Engineer: How does a nanobody grip a helical surface where long, charged arginine and lysine side chains lie among leucines and a methionine? Covering the nonpolar groups means accommodating the charges beside them. Our target is a bacterial four helix bundle protein.

Target sequence: MDEQQFQQRTKALALRVIRMADALPPRLAARVIGRQIVRSATSVAANYRAACRARARPRAMAHKLDIVLEEADETLFWLDMIVDAGLLPKERLTDLRREANEIVAMTVSSLHTLRTRLKG

Starting nanobody: QVQLQESGGGLVQPGGSLRLSCAASGDIRNIDQVGWYRQSPGKQRELVATITSGGYTYHVYSVKGRFTISRENAKNAWYLQMNSLKPEDTGVYYCHAQDFKFGPSWGQGTQVTVSS

Co-folded model of the target and the binder:
């Protein structure tokens, strides 16, 4: 995996989530869910950066990637919640959700590779 | 809402180059991301490259190093520079703009054919 490219993608995801949150309607549910998804999406980017900084320490790197995975999956959950709660139409979130899901998939793949190396 | 118009497609030999253009009109202030997608005969439309409003780019593995997405802010235009073209790059190329406030927009598509 190209760590520089993935770091850029996770940061770009976070910025896109921030822009999406600014488009949410002025409702209490939207404000609450907006705070949650912004927190989780920015955490993805921050923890992936931390994982890259831990690359010489594979167990520490794996720990950070576990956090990336958890936060990326939570970001997906909040995107689904936004659609299910009727806060934005599904078609406005399709590309953002696809990117979040790809980040989950690549994080899973990275963890698998790293843990395989740790075993032997 | 945003209207998109692609141009620059055509017939080219393997190894050749093309530059696709996507011109936007309408209210572009809320565009989050622009992407190029392509559709080969009998296949689903697939992502090729994206550029965010912040300038972050992504290219799928099959085109990385050969294709470059870019933006010209002064002209409200986006480009896909396609070098080292292969027959598998053949398809209809679509410009796509993501907008969280007003929804996505698609262009009409431009044909790219890579054949000897």
């Amino acid at each position: 995996m190209d760590e520089q490219q993935f770091q850029q993608r996770t940061k770009a995801l976070a910025l896109r989530v921030i822009r999406m949150a600014d488009a949410l309607p002025p409702r209490l549910a939207a404000r609450v869910i907006g705070r949650q998804i912004v927190r989780s999406a920015t955490s993805v980017a921050a923890n992936y950066r931390a994982a890259c900084r831990a690359r010489a320490r594979p167990r520490a790197m794996a720990h950070k990637l576990d956090i990336v995975l958890e936060e990326a999956d939570e970001t997906l959950f909040w995107l689904d919640m936004i659609v299910d709660a009727g806060l934005l139409p599904k078609e406005r979130l399709t590309d953002l959700r696809r990117e979040a899901n790809e980040i989950v998939a690549m994080t899973v793949s990275s963890l698998h590779t790293l843990r395989t190396r740790l075993k032997g | 809402q945003v209207q998109l118009q692609e141009s620059g497609g055509g017939l080219v030999q393997p190894g050749g180059s093309l530059r696709l253009s996507c011109a936007a009109s309408g209210d572009i202030r809320n565009i989050d991301q622009v992407g190029w997608y392509r559709q080969s005969p009998g296949k689903q439309r697939e992502l090729v490259a994206t550029i965010t409003s912040g300038g972050y780019t992504y290219h799928v593995y099959s085109v990385k190093g050969r294709f470059t997405i870019s933006r010209e802010n002064a002209k409200n235009a986006w480009y896909l520079q396609m070098n080292s073209l292969k027959p598998e790059d053949t398809g209809v190329y679509y410009c796509h703009a993501q907008d969280f406030k007003f929804g996505p927009s698609w262009g009409q598509g431009t044909q790219v054919t890579v054949s000897s």

Analyst: Every structure and binding effect here is computed, and none is measured. Numbering runs sequentially along each chain, without an antibody scheme. Each trial makes substitutions in the baseline, the best binder so far.

Engineer: What does D32L/P104R do? The binder's D32, in CDR1, forms salt bridges with target R16 and R19, and P104, in CDR3, rests against target E91.

Analyst: Computed binding goes down, and no reliable pose emerges. Removing an acid and adding an arginine may suit this arginine-rich site poorly, but the two effects cannot be separated.

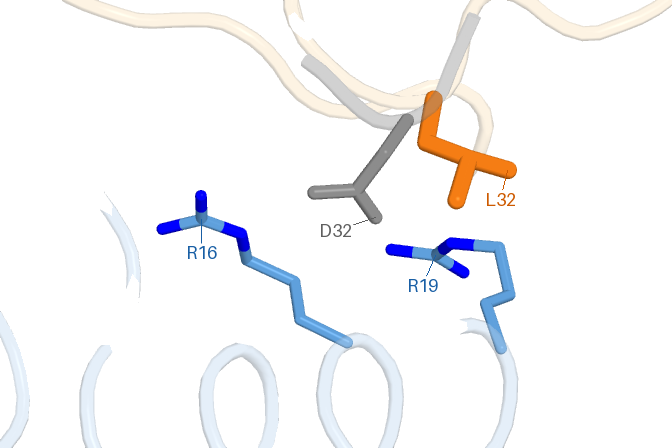
D32L on the baseline pose, with the old side chain gray, the new one orange and target R16 and R19 blue. In every panel, a dashed line is a polar contact in that particular model; a bond that most other predictions lack is treated as absent in the text.

Engineer: And D32G/F100L? Besides D32, this changes CDR3's F100, which lies against target R19, M20, L93 and L96.

Analyst: The pair is predicted to bind worse, and its placement is uncertain. Glycine cannot form salt bridges and leucine offers less surface than phenylalanine, so either could be responsible.

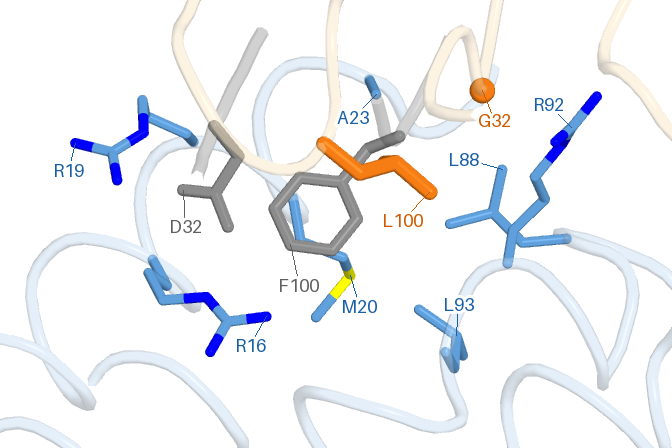
D32G/F100L with target residues including R16, R19, M20 and L93.

Engineer: What about G54Y in CDR2? The glycine has no consistent contact with the target.

Analyst: Computed binding goes up, and G54Y joins the baseline. The tyrosine meets target L15, while binder D32 loses its salt bridge to target R19. Covering the leucine with a ring plausibly outweighs that loss.

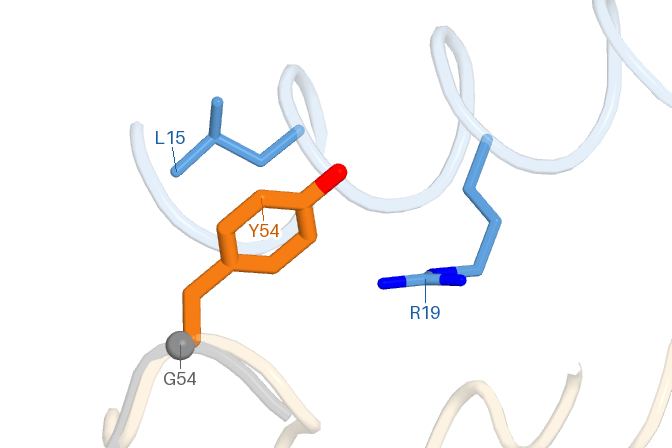
G54Y with target L15 and R19.

Engineer: How does D99S fare? This CDR3 aspartate only grazes target R92.

Analyst: It is computed to be strongly unfavorable, with no dependable pose. So faint a contact doesn't explain that. The aspartate may help shape the loop that presents the binder's F100.

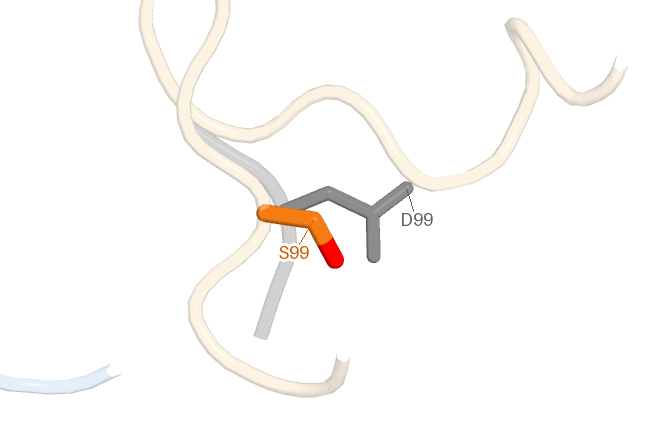
D99S on the baseline pose, with no target residue close enough to draw.

Engineer: What happens with F100Q, at the ring touching target R19, M20, L93 and L96?

Analyst: Computed binding goes down sharply, and the binder cannot be placed with confidence. A polar amide is probably a poor replacement for a ring against methionine and leucines, whose side chains offer it little hydrogen bonding.

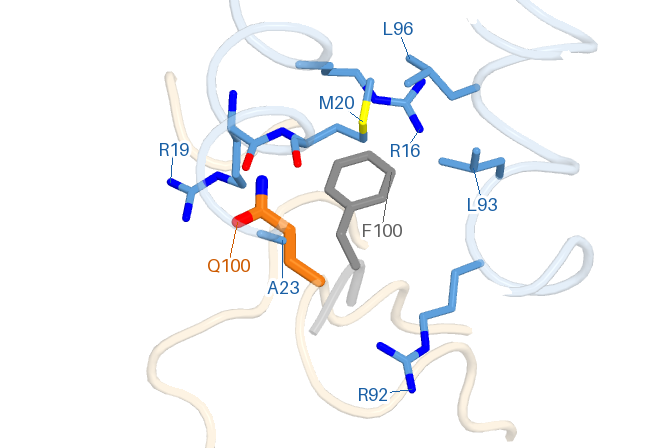
F100Q on the baseline pose, with target residues including R19, M20, L93 and L96.

Engineer: And Y58W/F102R? CDR2's Y58 leans on target R9, while CDR3's F102 just brushes target R92.

Analyst: This variant is predicted to bind much worse, and it has no trustworthy pose. The larger ring might fit badly, or the new arginine might be repelled by target R92.

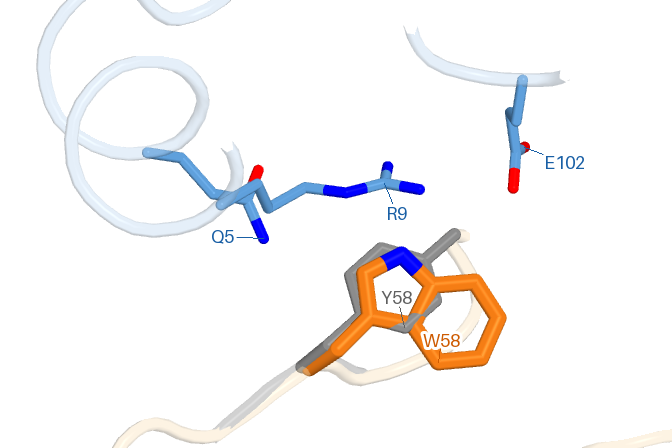
Y58W on the baseline pose, with target Q5, R9 and E102.

Engineer: What of D32Y/Y58G? Binder D32 now touches target R16 and R19, with a salt bridge only to R16, and binder Y58 still meets target R9.

Analyst: Computed binding goes far down, leaving the pose unresolved. The pair removes a charge partner and a packing ring together, and either loss could matter.

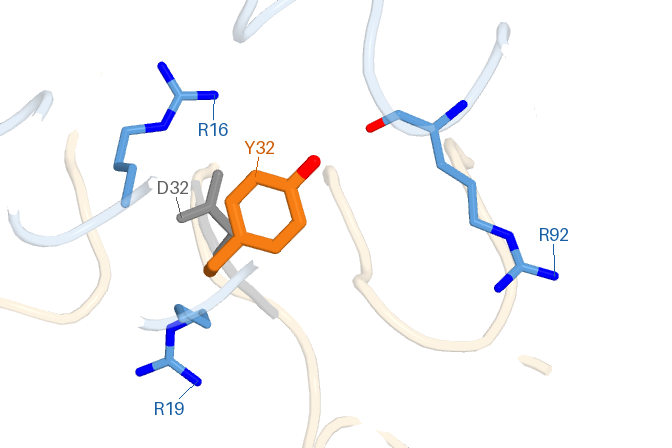
D32Y on the baseline pose, with target R16, R19 and R92.

Engineer: How about Q33R in CDR1? The glutamine lies against target R16 and hydrogen bonds to it.

Analyst: Computed binding is essentially unchanged, so the baseline stays. The arginine forms a salt bridge with target D95 but sits near positive target R16, so attraction and repulsion may cancel. Binder N30 gains a hydrogen bond to the target backbone, binder Q98 loses one, and binder Y56 leaves target Q8.

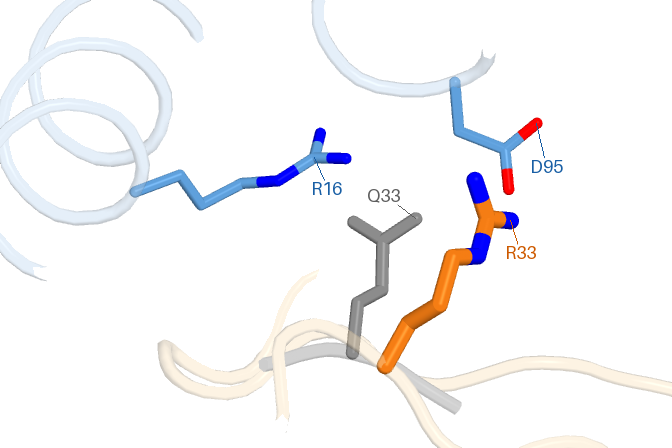
Q33R with target R16 and D95.

Engineer: What does I31L do? This CDR1 isoleucine hardly reaches target R19.

Analyst: It is predicted to bind worse. The leucine's backbone hydrogen bonds to target R19, and binder N30 bonds to that arginine's backbone. However, binder Y56 leaves target A12, and binder Q98 loses its bond to target R92. Different side-chain branching may shift the fit at a net cost.

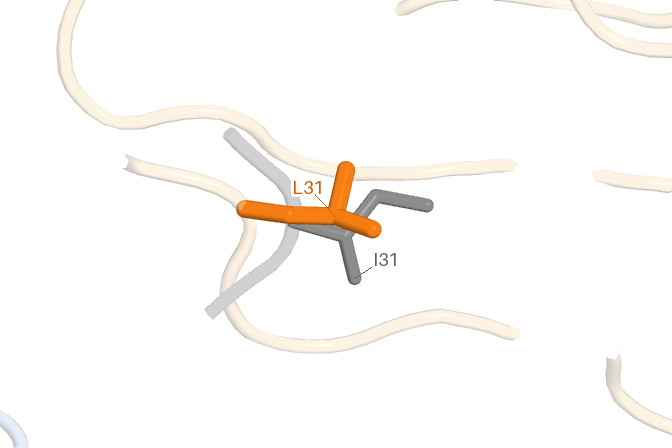
I31L, with no target residue close enough to draw.

Engineer: And Y58W alone, at the tyrosine against target R9?

Analyst: Computed binding goes down steeply, with no credible pose. Tryptophan could thus account for the Y58W/F102R result, though that doesn't clear F102R. Since the variant carrying glycine also suffers, this position may need tyrosine's particular shape or hydroxyl.

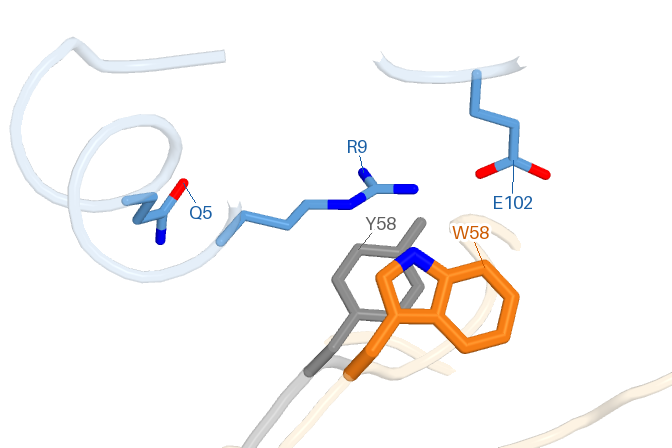
Y58W with target Q5, R9 and E102.

Engineer: What about S53Q/K101Q? CDR2's S53 hydrogen bonds to target R19, and CDR3's K101 bonds through its backbone to target R92.

Analyst: The pair is computed to be unfavorable. Both bonds survive, binder Q53 adds packing against target R19, and binder Y37 and H96 gain hydrogen bonds to target D95. These contacts don't explain the decline.

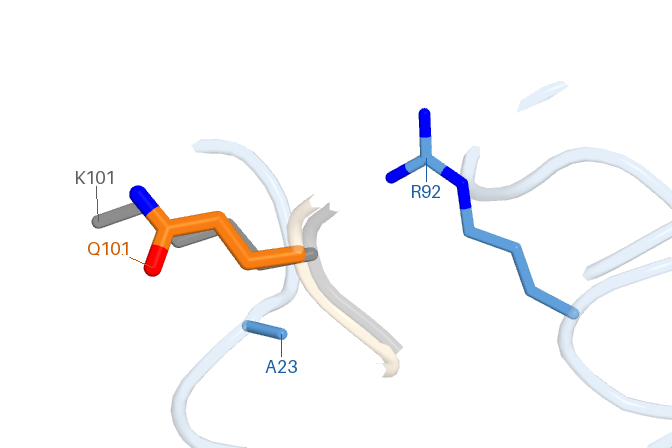
K101Q with target A23 and R92.

Engineer: How does Q33I/Q98L fare? Binder Q33 hydrogen bonds to target R16, and CDR3's Q98 to the backbone of target R92.

Analyst: It is predicted to bind better, and both substitutions carry forward. The isoleucine rests against target D95, while the leucine skims target E91 and R92. Binder Y54 gains contact with target A12, and binder N30 bonds to target R19's backbone. Against that, binder S53 loses its hydrogen bond, and binder D32 nears the like charge of target D95. Perhaps the glutamines' bonds scarcely repay the cost of shedding water, but neither substitution earns separate credit.

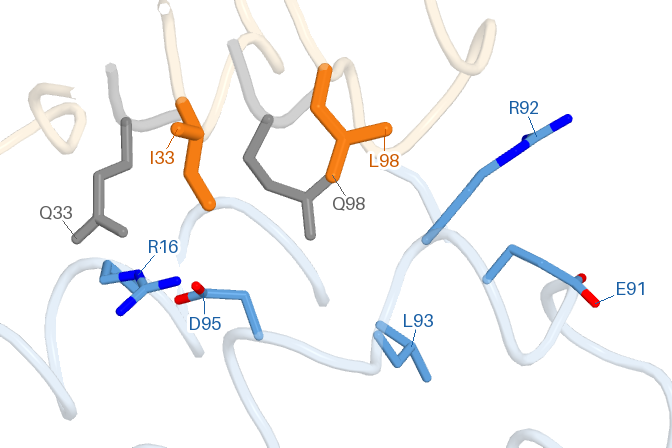
Q33I/Q98L with target R16, E91, R92, L93 and D95.

Engineer: And Y56H/D99S? CDR2's Y56 now sits against target A12, and binder D99 still grazes target R92.

Analyst: Computed binding goes down a long way. The pose changes, with the histidine meeting target L76, D80 and N101 and hydrogen bonding to D80, while the serine has no lasting contact. D99S is damaging alone in an earlier baseline, so the histidine need not be the cause.

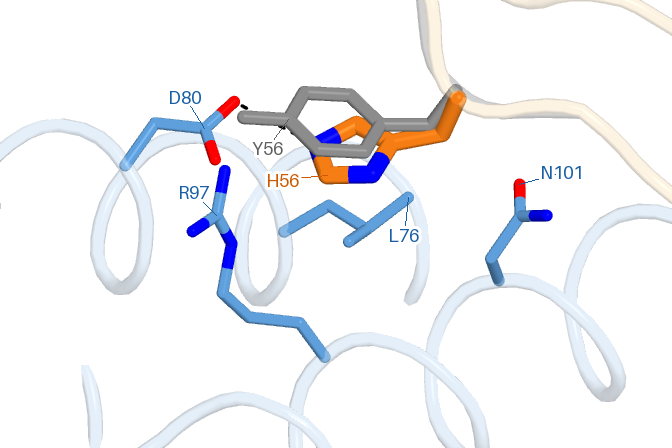
Y56H with target L76, D80, R97 and N101, the old binder overlaid on the new pose.

Engineer: What happens with R29A/Y54S? CDR1's R29 bonds through its backbone to target R19. Binder Y54 now touches target A12, L15, R16 and R19, and hydrogen bonds to R19.

Analyst: The variant is predicted to bind far worse. Alanine keeps the backbone bond, but serine keeps only target A12, although binder S53 regains its bond to target R19. Lost ring packing is the likelier cause, without excluding R29A.

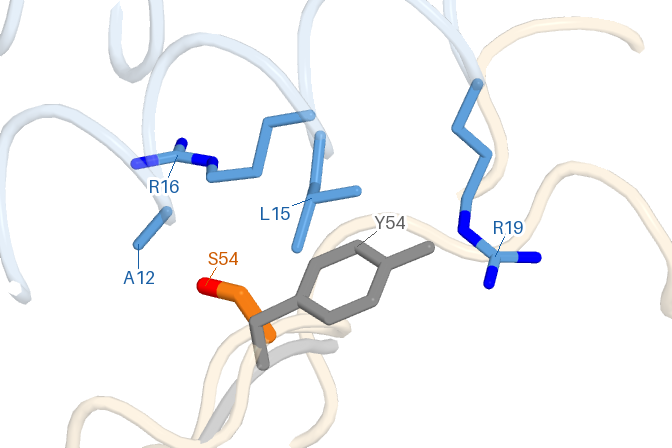
Y54S with target A12, L15, R16 and R19.

Engineer: What of S53Y/Y56F? Binder S53 lies against target R19, and binder Y56 against target A12.

Analyst: The pair is computed to be favorable and enters the baseline. The new tyrosine stays on target R19, and the phenylalanine spans target Q8, K11, A12 and L15. Binder L98 reaches target D95, binder F100 reaches target A23, and binder I31's backbone bonds to target R19, while binder N30 and I33 lose contacts. The rings may seat CDR2 better along the helix, though their shares are unknown.

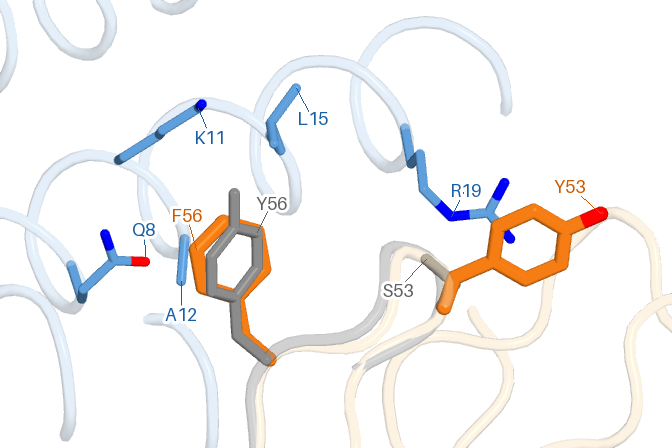
S53Y/Y56F with target Q8, K11, A12, L15 and R19, the old binder overlaid on the new pose.

Engineer: How about Y53R/F56S, at those rings on target R19 and the stretch from Q8 to L15?

Analyst: Computed binding goes down heavily, and no clear pose remains. Arginine may be repelled by target R19, and serine is probably too small to cover that stretch.

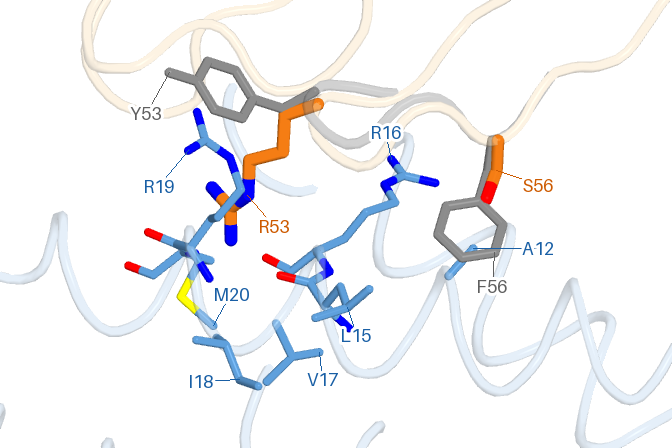
Y53R/F56S on the baseline pose, with target residues including A12, L15, R16 and R19.

Engineer: And I31S/D99L? Binder I31 has its backbone bond to target R19, and binder D99 its faint contact with target R92.

Analyst: That is computed to be highly unfavorable, with no reliable placement. Neither old side chain does much directly at the interface, so disturbed loop structure is a possible reason.

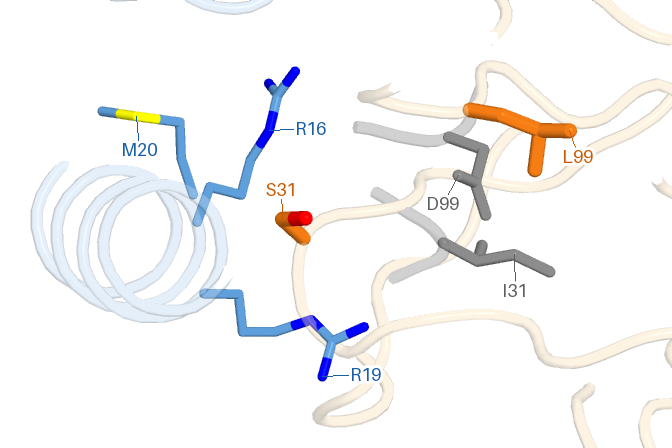
I31S/D99L on the baseline pose, with target R16, R19 and M20.

Engineer: What does R29S/Y54G do? Binder R29's backbone bonds to target R19, and binder Y54 covers target L15 and R19.

Analyst: It is predicted to bind much worse. The backbone bond persists, but glycine only brushes target A12 and R16. Binder F56, L98 and F100 lose target L15, D95 and A23, respectively. Given the earlier G54Y result, the missing ring probably contributes.

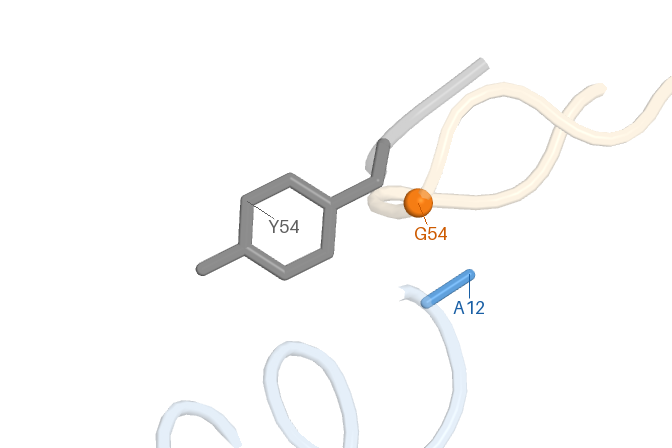
Y54G with target A12, the old binder overlaid on the new pose.

Engineer: What about Y54N/K101D? Binder Y54 covers target L15 and R19, and binder K101's backbone bonds to target R92.

Analyst: Computed binding goes down sharply, and the pose is uncertain. Losing the ring would fit the other results at position 54, but the charge reversal could also matter.

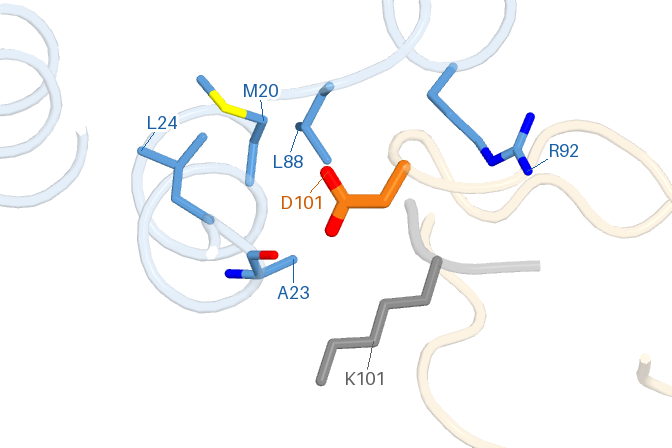
K101D on the baseline pose, with target residues including M20, A23, L88 and R92.

Engineer: Which design comes out best?

Analyst: The one carrying Q33I/S53Y/G54Y/Y56F/Q98L. It is predicted to bind far better than the start, and its interface is modelled with confidence.

Final sequence: QVQLQESGGGLVQPGGSLRLSCAASGDIRNIDIVGWYRQSPGKQRELVATITYYGFTYHVYSVKGRFTISRENAKNAWYLQMNSLKPEDTGVYYCHALDFKFGPSWGQGTQVTVSS

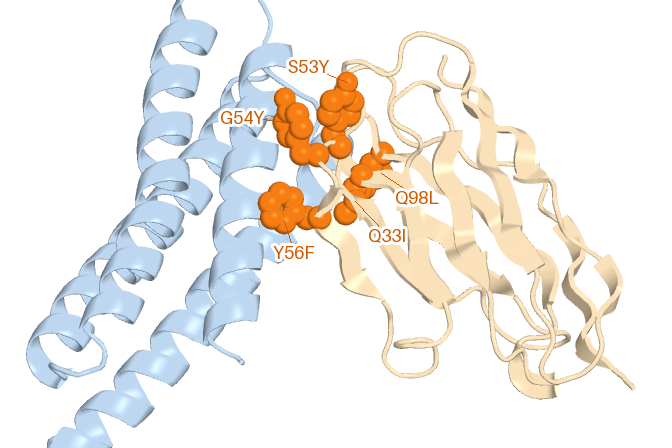
The final complex, with the target pale blue, the binder pale orange and side chains that differ from the start as orange spheres.

Engineer: So what does this target want from a binder?

Analyst: The predictions favor aromatic rings laid over its nonpolar residues and the long stems of its charged ones. Binder Y54 covers target L15 and R19, and binder F100 covers target R19, M20, A23, L93 and L96. Single substitutions support both. The binder's aromatic Y53 and F56, and its aliphatic I33 and L98, are favored only as pairs.

Around that packing, the modelled interface keeps an acid at binder position 32 and a threonine at 52, both against target R16. Backbone hydrogen bonds run from binder R29 and I31 to target R19, and from binder K101 to target R92.

The predictions also favor keeping the binder's D99, I31 and Y58, although their side chains contribute little direct contact in the final complex. They weigh against small or polar replacements for the rings at 54 and 100, and against tryptophan at 58. Extra hydrogen bonds or a new salt bridge alone are no assurance of better computed binding.